Target, an actinomycete monooxygenase: MTGVAVVGGGQGGPGPAGARPPGNPLRRAFGQYATGVTVVTARGADGHRVAMTANSFTSVSLDPPLVLWCPGANAPSLPHFRSATHFAVHVLAADQHQLSSRFATPAEDKFADTPTTDGIAGTPLLEGVVARFQCRTVQFVDAGDHVVMIGEVEHYEAPGGEPLVFHSGRYHLATKHPDV

Starting binder, a 126-residue nanobody (VHH): QVQLVESGGGLVQAGDSLRLSCAASGRIDSNFLMAWFRQAPGKEREFVAAILWFDDYTYYADSVRGRFTISKDNAKNTVNLRMNSLKSEDTAIYYCAAVDISADEINLDASEFDYWGQGTQVTVSS

Co-folded model of the target and the binder:
């Protein structure tokens, strides 16, 4: 009730009641808006490393330099993101679609097969990305079944390259519009 | 959308091996996570194993790690569960499940999966 963020969470199954309905139509409608894909990383107060895939990243402000992203309220990684002082946003390259899928799925140690370096406050950094933003957490805003996390950019780099695109529930590549 | 049909269940003795298959019809071409769940009498449906469709990355519940192997056959649109060293505790209805992973983290529990098969019974006798 109070202090509990509940998003779904009921048990489903085919028992006498039959199969669950197909995916949420609103999610498919949201998917018409094409996005990049990010992996957001952090180190929680207990030293535990977390990462999750997100396509909700957006820039908010240049002065001060602010960004946001929106983890699910029931995401297994969320408590660690809340306890961390910093997080890093990694804008994925076109060839990182498997990395995206892997970090969208829970695991005991998502970093077992993924080399990292330490950034600000020990935040795990991924390589090979088209841009990376190291952020100090500024604010959490509860927003239905998600949390808006706002961070202030303390360090960034943007080596560039072809980005990974997400549209209509599928990975895409970016291409230059032929008329421009 | 996606329809899932399990097969391969049956009655076996403890220590035996059994192979379950899940045939998928429809399109499995994007961010799908395919999984097996099981439900023993009087218990909640529990996660067994999962595999990402685009790569070979797999996930296992601790109770089956090292004994069960999940695999896929993209040409046949199937996901398989090879169950070795079966124990009486493995007796359950086994369900194939799938979810279209959007760019958002999910839990490996039944509430996160959108597509379900009808289940296949596995009974392990001593």
């Amino acid at each position: 009730m109070t202090g509990v963020a509940v998003v779904g969470g009921g048990q489903g199954g085919p028992g006498p009641a039959g199969a669950r309905p197909p995916g949420n139509p609103l999610r498919r409608a949201f998917g018409q808006y094409a996005t990049g894909v990010t992996v957001v990383t952090a180190r929680g107060a207990d030293g535990h490393r977390v990462a999750m895939t997100a396509n909700s990243f957006t820039s908010v402000s240049l002065d001060p330099p602010l960004v946001l992203w929106c983890p699910g309220a029931n995401a297994p990684s969320l408590p660690h993101f809340r306890s961390a002082t910093h997080f890093a946003v990694h804008v994925l390259a076109a060839d990182q679609h498997q990395l995206s899928s892997r970090f969208a799925t829970p695991a005991e140690d998502k970093f077992a097969d993924t080399p990292t370096t330490d950034g600000i406050a020990g935040t795990p950094l991924l390589e090979g990305v088209v841009a990376r933003f190291q952020c100090r957490t500024v604010q959490f805003v509860d927003a239905g079944d998600h949390v808006v996390m706002i961070g202030e950019v303390e360090h960034y780099e943007a080596p560039g390259g072809e980005p990974l695109v997400f549209h209509s529930g599928r990975y895409h590549l970016a291409t230059k519009h032929p008329d421009v | 959308q996606v329809q899932l049909v399990e097969s391969g269940g049956g009655l076996v003795q403890a220590g035996d091996s059994l192979r379950l298959s899940c045939a998928a019809s429809g399109r499995i071409d994007s961010n799908f996570l395919m999984a097996w769940f099981r439900q023993a009498p009087g218990k909640e449906r529990e996660f067994v194993a999962a595999i990402l469709w685009f790569d070979d990355y797999t996930y296992y519940a601790d109770s089956v790690r090292g004994r069960f192997t999940i695999s896929k056959d993209n040409a046949k649109n199937t996901v398989n569960l090879r169950m070795n060293s079966l124990k009486s505790e493995d007796t359950a209805i086994y369900y194939c499940a799938a979810v279209d992973i959007s760019a958002d983290e999910i839990n490996l529990d039944a509430s996160e999966f959108d597509y379900w098969g009808q289940g296949t019974q596995v009974t392990v006798s001593s």

The site spans target strand residues A51 to A54, F166, R170 and Y171, helical residues between H97 and A104, and several loops, including T105 to K110. Numbering runs sequentially along each chain rather than by an antibody scheme, and residues belong to the binder unless marked as the target's. All structures and binding outcomes here come from computation, not experiment. Each variant is made from and compared with the reference, the best design so far. The first reference is the starting binder, which cannot be placed reliably on the target.

D29E+A103K gives weaker predicted binding. It lengthens an acidic side chain in CDR1 and adds a positive charge to CDR3. Neither design docks convincingly, so no contact explains the difference.

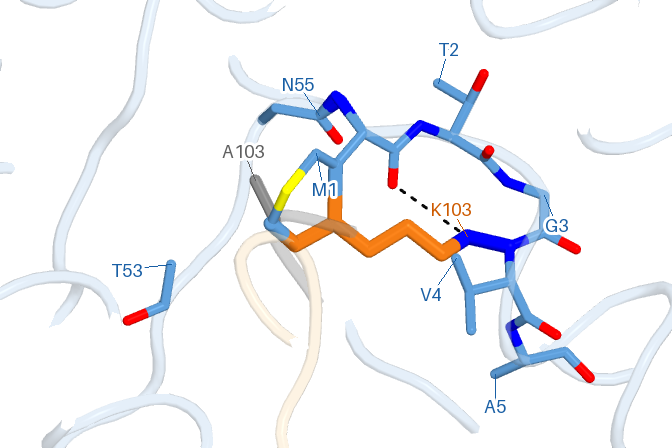
A103K near target T53 and N55, with the old side chain gray, the new one orange and target residues blue. In every panel, a dashed line is a polar contact in that particular model; the description keeps to bonds found in a majority of the models.

A103P is far superior by the score and becomes the reference. A defined pose emerges, with the CDR3 proline resting against target V37, A54, N55 and F166 and making a backbone-to-backbone hydrogen bond with target N55. Proline restricts the backbone, so it may hold the loop in a fitting shape while supplying a compact nonpolar surface.

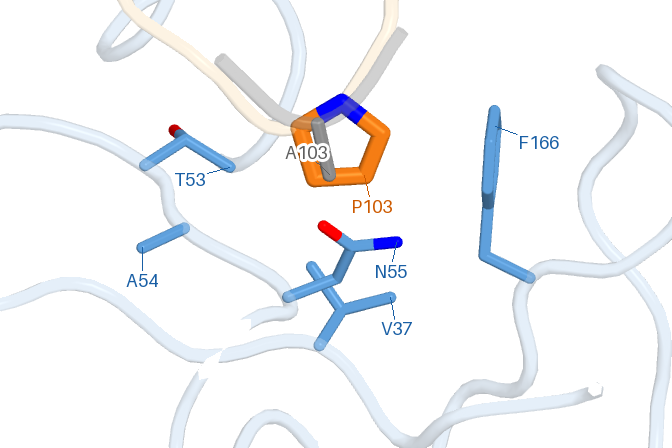
A103P with target V37, T53, A54, N55 and F166.

With E105M, predicted binding is weaker. The CDR3 glutamate lies against target M52 and P76, hydrogen bonds to the side chain and backbone of target S77, and forms a salt bridge with target K110. Methionine cannot reproduce that polar network and only grazes target A104. The pose moves, and new salt bridges from R65 and E112 apparently fail to compensate.

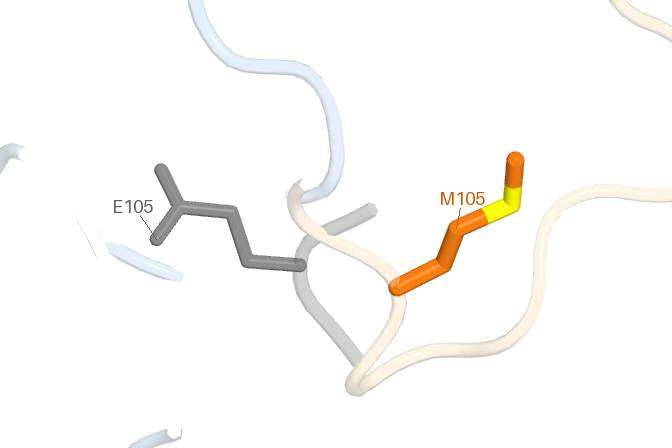
E105M, with the old binder laid onto the new pose and no target residue near enough to draw.

R27G+D104K is inferior by the score. In CDR1, glycine removes a positive charge close to target R170. In CDR3, however, lysine loses the aspartate's hydrogen bonds to target T53 and H146 and brings a positive charge near target R27. One repulsion seems to be traded for another, though the two mutations cannot be judged separately.

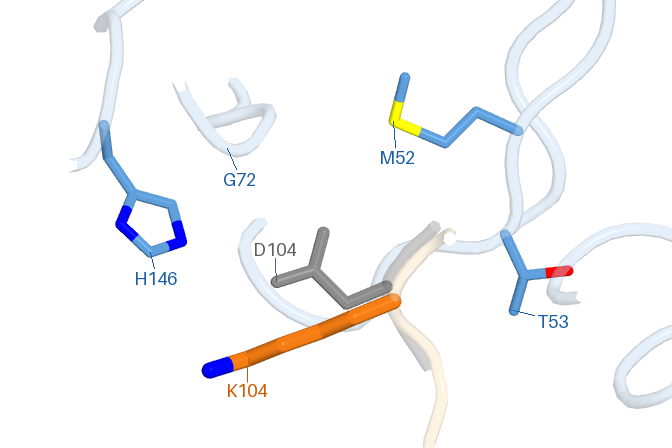
D104K with target M52, T53, G72 and H146.

L108N makes predicted binding stronger and is carried forward. Leucine at this CDR3 position sits against target P106, whereas asparagine hardly reaches it. Elsewhere, Y57 exchanges its contacts with target D113 for one with target A107, and D62 approaches the like-charged target E108. These changes offer no clear explanation for the gain.

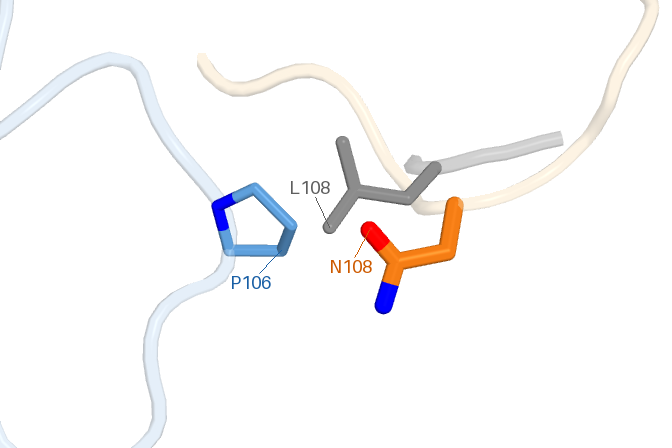
L108N beside target P106.

Predicted binding is much weaker with P103L. Leucine still meets target V37, N55 and F166, and touches target T53 in place of target A54. But the pose changes, S102 leaves target F166, and F54 loses a backbone hydrogen bond to target Q98. Nonpolar character alone therefore seems insufficient, and proline's compact ring or rigidity probably matters.

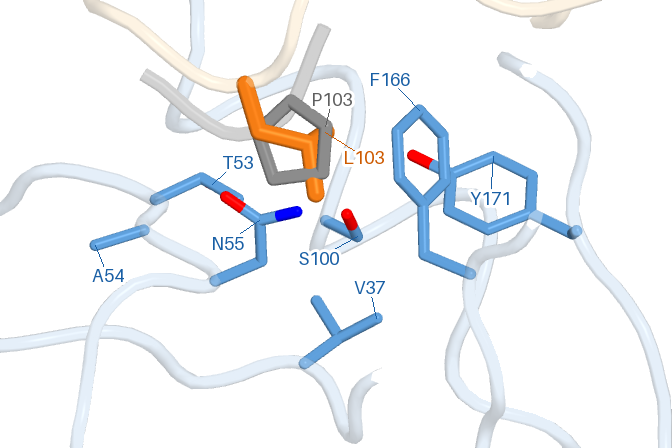
P103L with target V37, T53, A54, N55 and F166.

D29E on its own is far inferior by the score. The aspartate forms a salt bridge with target R170, while the glutamate variant has no dependable pose. Since the charge is unchanged, the extra methylene may disturb the geometry of that pair or the shape of CDR1.

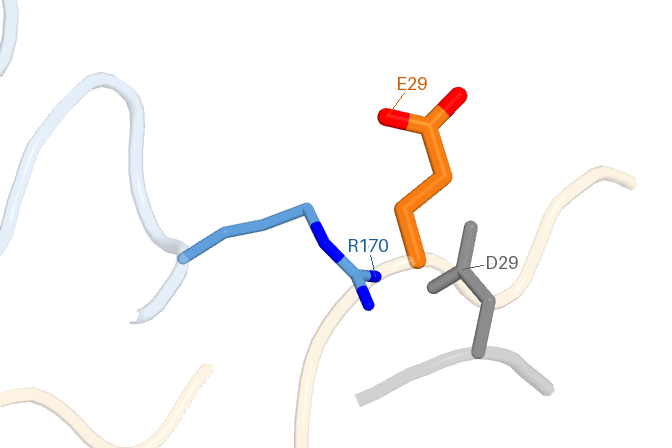
D29E beside target R170.

D55G leaves predicted binding much weaker. This CDR2 aspartate pairs with R102 on the target helix, and with glycine the binder can no longer be placed with confidence. Losing the salt bridge is a likely cause, and added loop flexibility may contribute.

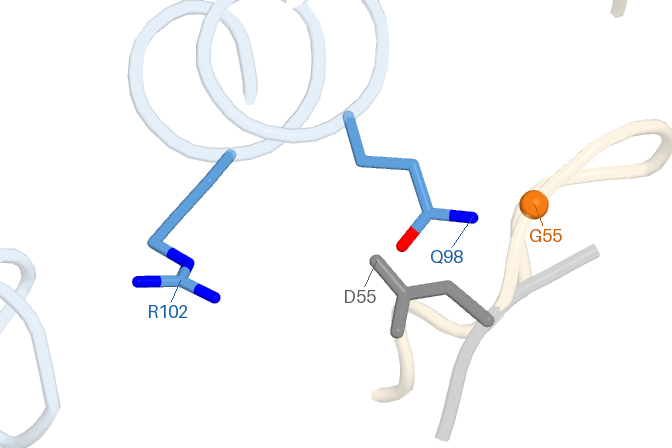
D55G with target Q98 and R102.

For E112Y, predicted binding is weaker. The CDR3 glutamate only brushes target R20, and tyrosine does no more at target N74. The ring finds little to lie against and a mild charge attraction may be lost, but such marginal contacts leave the cause uncertain.

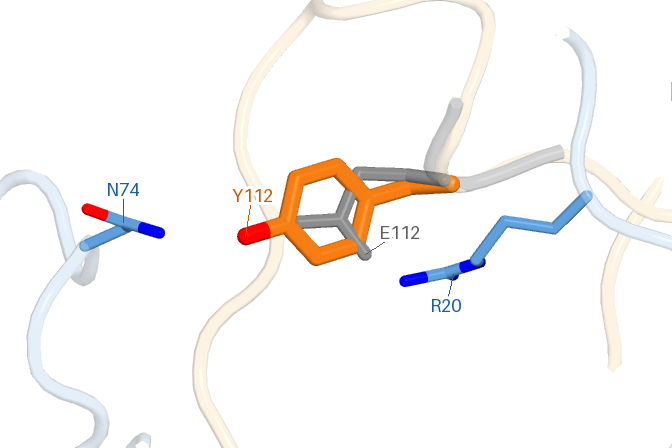
E112Y with target R20 and N74.

I101N+N108M proves far inferior by the score. In the reference, I101 of CDR3 contacts target A104 and N108 skims target P106; the variant has no reliable pose. Placing a polar amide against the target's alanine is plausibly costly, although the methionine may share responsibility.

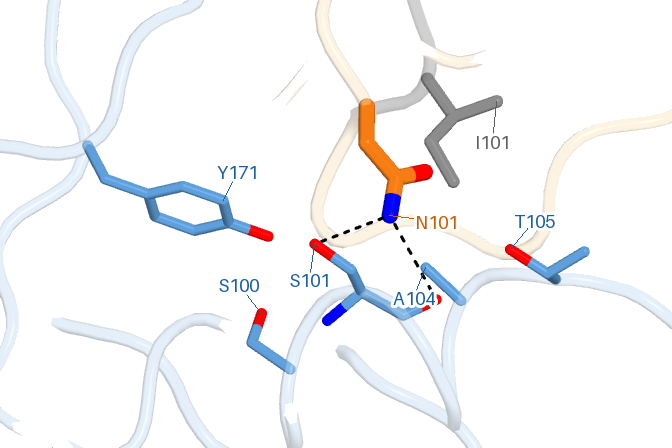
I101N with target S101, A104, T105 and Y171.

Y57I makes predicted binding much weaker. The CDR2 tyrosine spreads across target R102, T105 and A107, and the pose becomes uncertain without it. A short, branched side chain probably cannot cover that surface as a flat ring does.

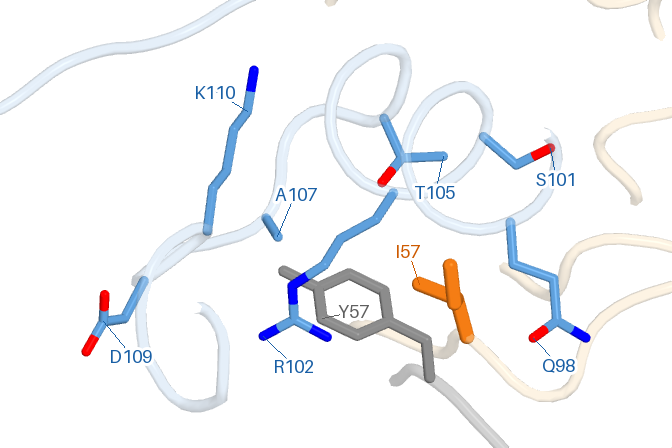
Y57I with target R102, T105, A107 and K110.

I101L+D104G is superior by the score, and both mutations enter the reference. Leucine retains the contact with target A104. Glycine keeps the backbone-to-backbone hydrogen bond with target T53 but gives up the aspartate's bond to target H146, while F54 loses its bond to target Q98 and P103 leaves target V37. The contacts do not account for the gain. Glycine may ease the turn after P103, or leucine may fit better, but neither is tested alone.

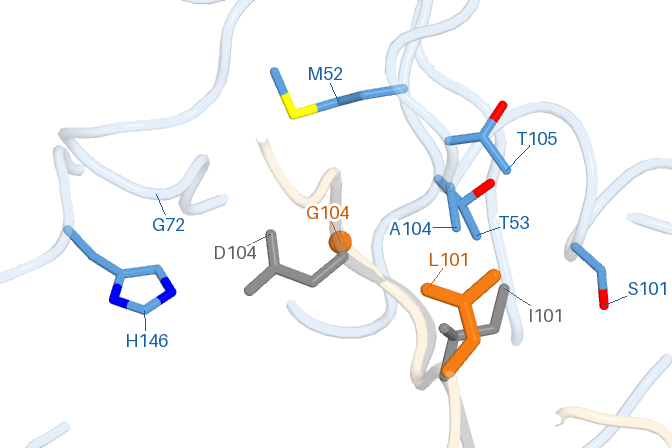
I101L+D104G with target M52, T53, A104 and H146.

With F54D+Y57F, predicted binding is stronger, and this CDR2 pair is also kept. F54 makes only glancing contact with target Q98, whereas D54 hydrogen bonds to target H97 and, through its backbone, to target Q98. F57 preserves the tyrosine's contacts, now with target R102, A107 and K110, so the hydroxyl appears dispensable. Framework R45 also gains target P14, while D114 loses a salt bridge with target R20. The new hydrogen bonds could explain the gain, but the pair shares the credit.

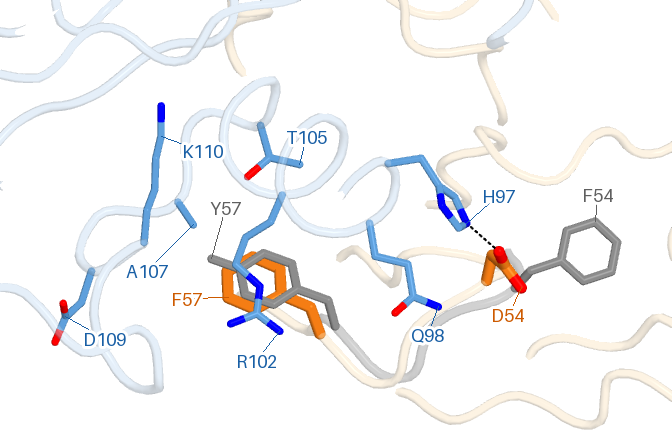
F54D+Y57F with target H97, Q98, R102, A107 and K110.

Y115W leaves predicted binding essentially unchanged and is not adopted. The CDR3 tyrosine touches target A19, while tryptophan makes no lasting contact, suggesting that this interaction contributes little.

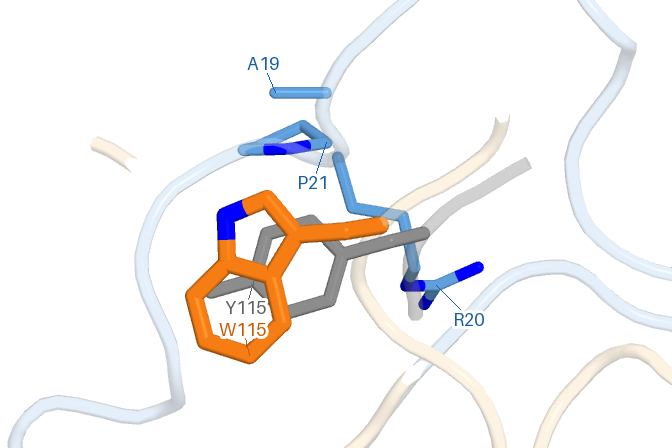
Y115W with target A19, R20 and P21.

Y59F+L101Y is far inferior by the score. In CDR2, phenylalanine keeps the contacts with target T105 and P106 but loses target A107. In CDR3, tyrosine reaches target F166 as well as target A104. The binder repositions, gaining CDR1 contacts but losing the bonds from D54 to target H97 and Q98 and the contact of L52 with target R102. The bulkier residue at 101 may push CDR2 off the helix, though the missing hydroxyl at 59 could also matter.

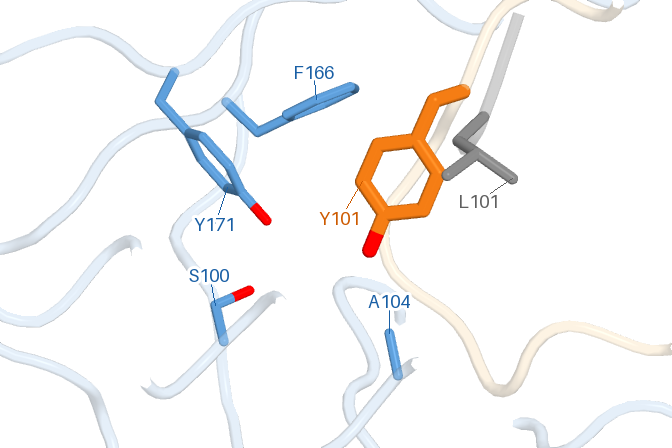
L101Y with target S100, A104, F166 and Y171, the old binder laid onto the new pose.

F57S gives much weaker predicted binding. Phenylalanine covers target R102, A107 and K110, whereas serine scarcely meets even the arginine. L52 also loses target R102, and L101 loses target A104. Together with Y57I, this suggests that an aromatic ring here supports the surrounding interface.

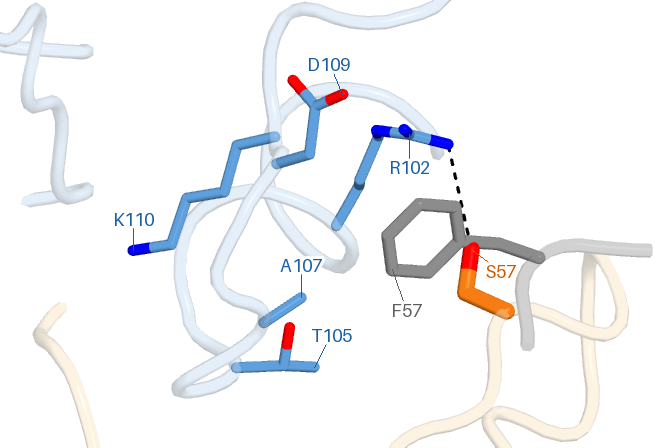
F57S with target R102, T105, A107 and K110.

Predicted binding is weaker with Y59S. Tyrosine lies along target T105, P106 and A107, and serine retains only the alanine. L52 and N108 pick up target T105 and P106, respectively, which may explain why removing this ring costs less than removing the one at 57.

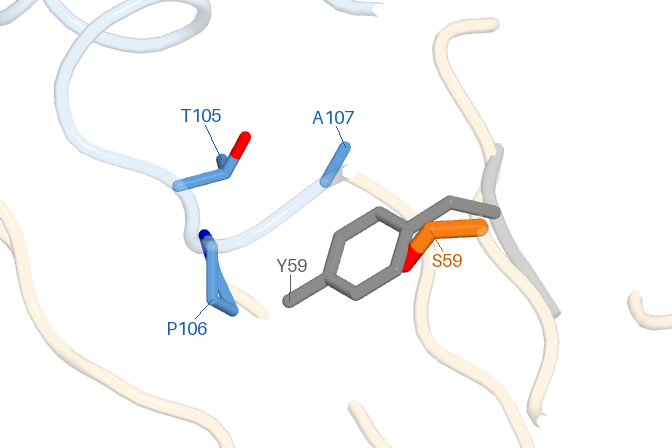
Y59S with target T105, P106 and A107.

E105S+N108E is far inferior by the score. Serine loses the glutamate's hydrogen bonds to target S77 and its salt bridge with target K110, making only faint contact with target F30 and N55. In a rearranged pose, E108 moves from the edge of target P106 to target M52 and A54, while F57 and Y59 each lose a contact with the target loop. The result agrees with E105M, although N108E may add to the damage.

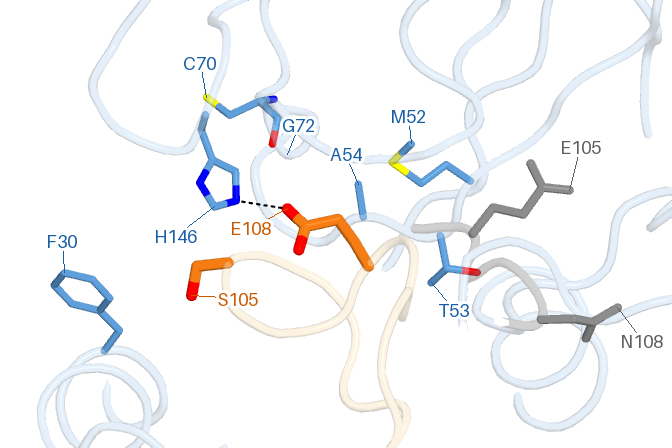
E105S+N108E with target F30, M52, T53 and A54, the old binder laid onto the new pose.

The best design overall carries F54D+Y57F+I101L+A103P+D104G+L108N. Its predicted binding is much stronger than that of the starting binder, and its interface is modelled with confidence.

Final binder: QVQLVESGGGLVQAGDSLRLSCAASGRIDSNFLMAWFRQAPGKEREFVAAILWDDDFTYYADSVRGRFTISKDNAKNTVNLRMNSLKSEDTAIYYCAAVDLSPGEINNDASEFDYWGQGTQVTVSS

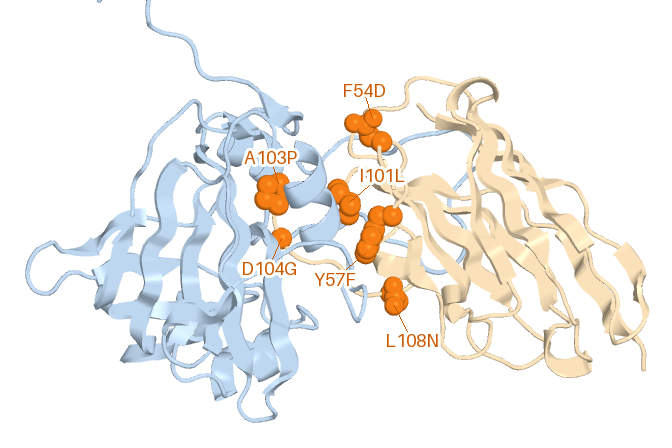
The whole final complex, with the target pale blue, the binder pale orange and side chains that differ from the start as orange spheres.

The predictions favor an interface carried by CDR3 and CDR2. In CDR3, they favor proline at 103 against target T53 to N55 and F166, and glutamate at 105 to engage target S77 and K110. A medium-sized aliphatic residue at 101 suits target A104, and glycine at 104 suffices for the backbone bond to target T53, although the evidence at both positions comes from paired mutations. Asparagine is preferred to leucine at 108, for reasons that remain unclear.

In CDR2, the predictions favor aspartate at 55 opposite target R102, an aromatic ring at 57 across target R102, A107 and K110, and tyrosine at 59 along target T105 to A107. Aspartate at 54, introduced together with F57, complements target H97 and Q98. In CDR1, aspartate is preferred to glutamate at 29, even though its salt bridge is not among the final contacts.

The changes to avoid, by these predictions, are replacing P103, removing the carboxylates at 55 or 105, and losing the rings at 57 or 59. Asparagine or tyrosine at 101 and lysine at 104 are also suspect, while larger side chains at 112 and 115 bring no predicted benefit.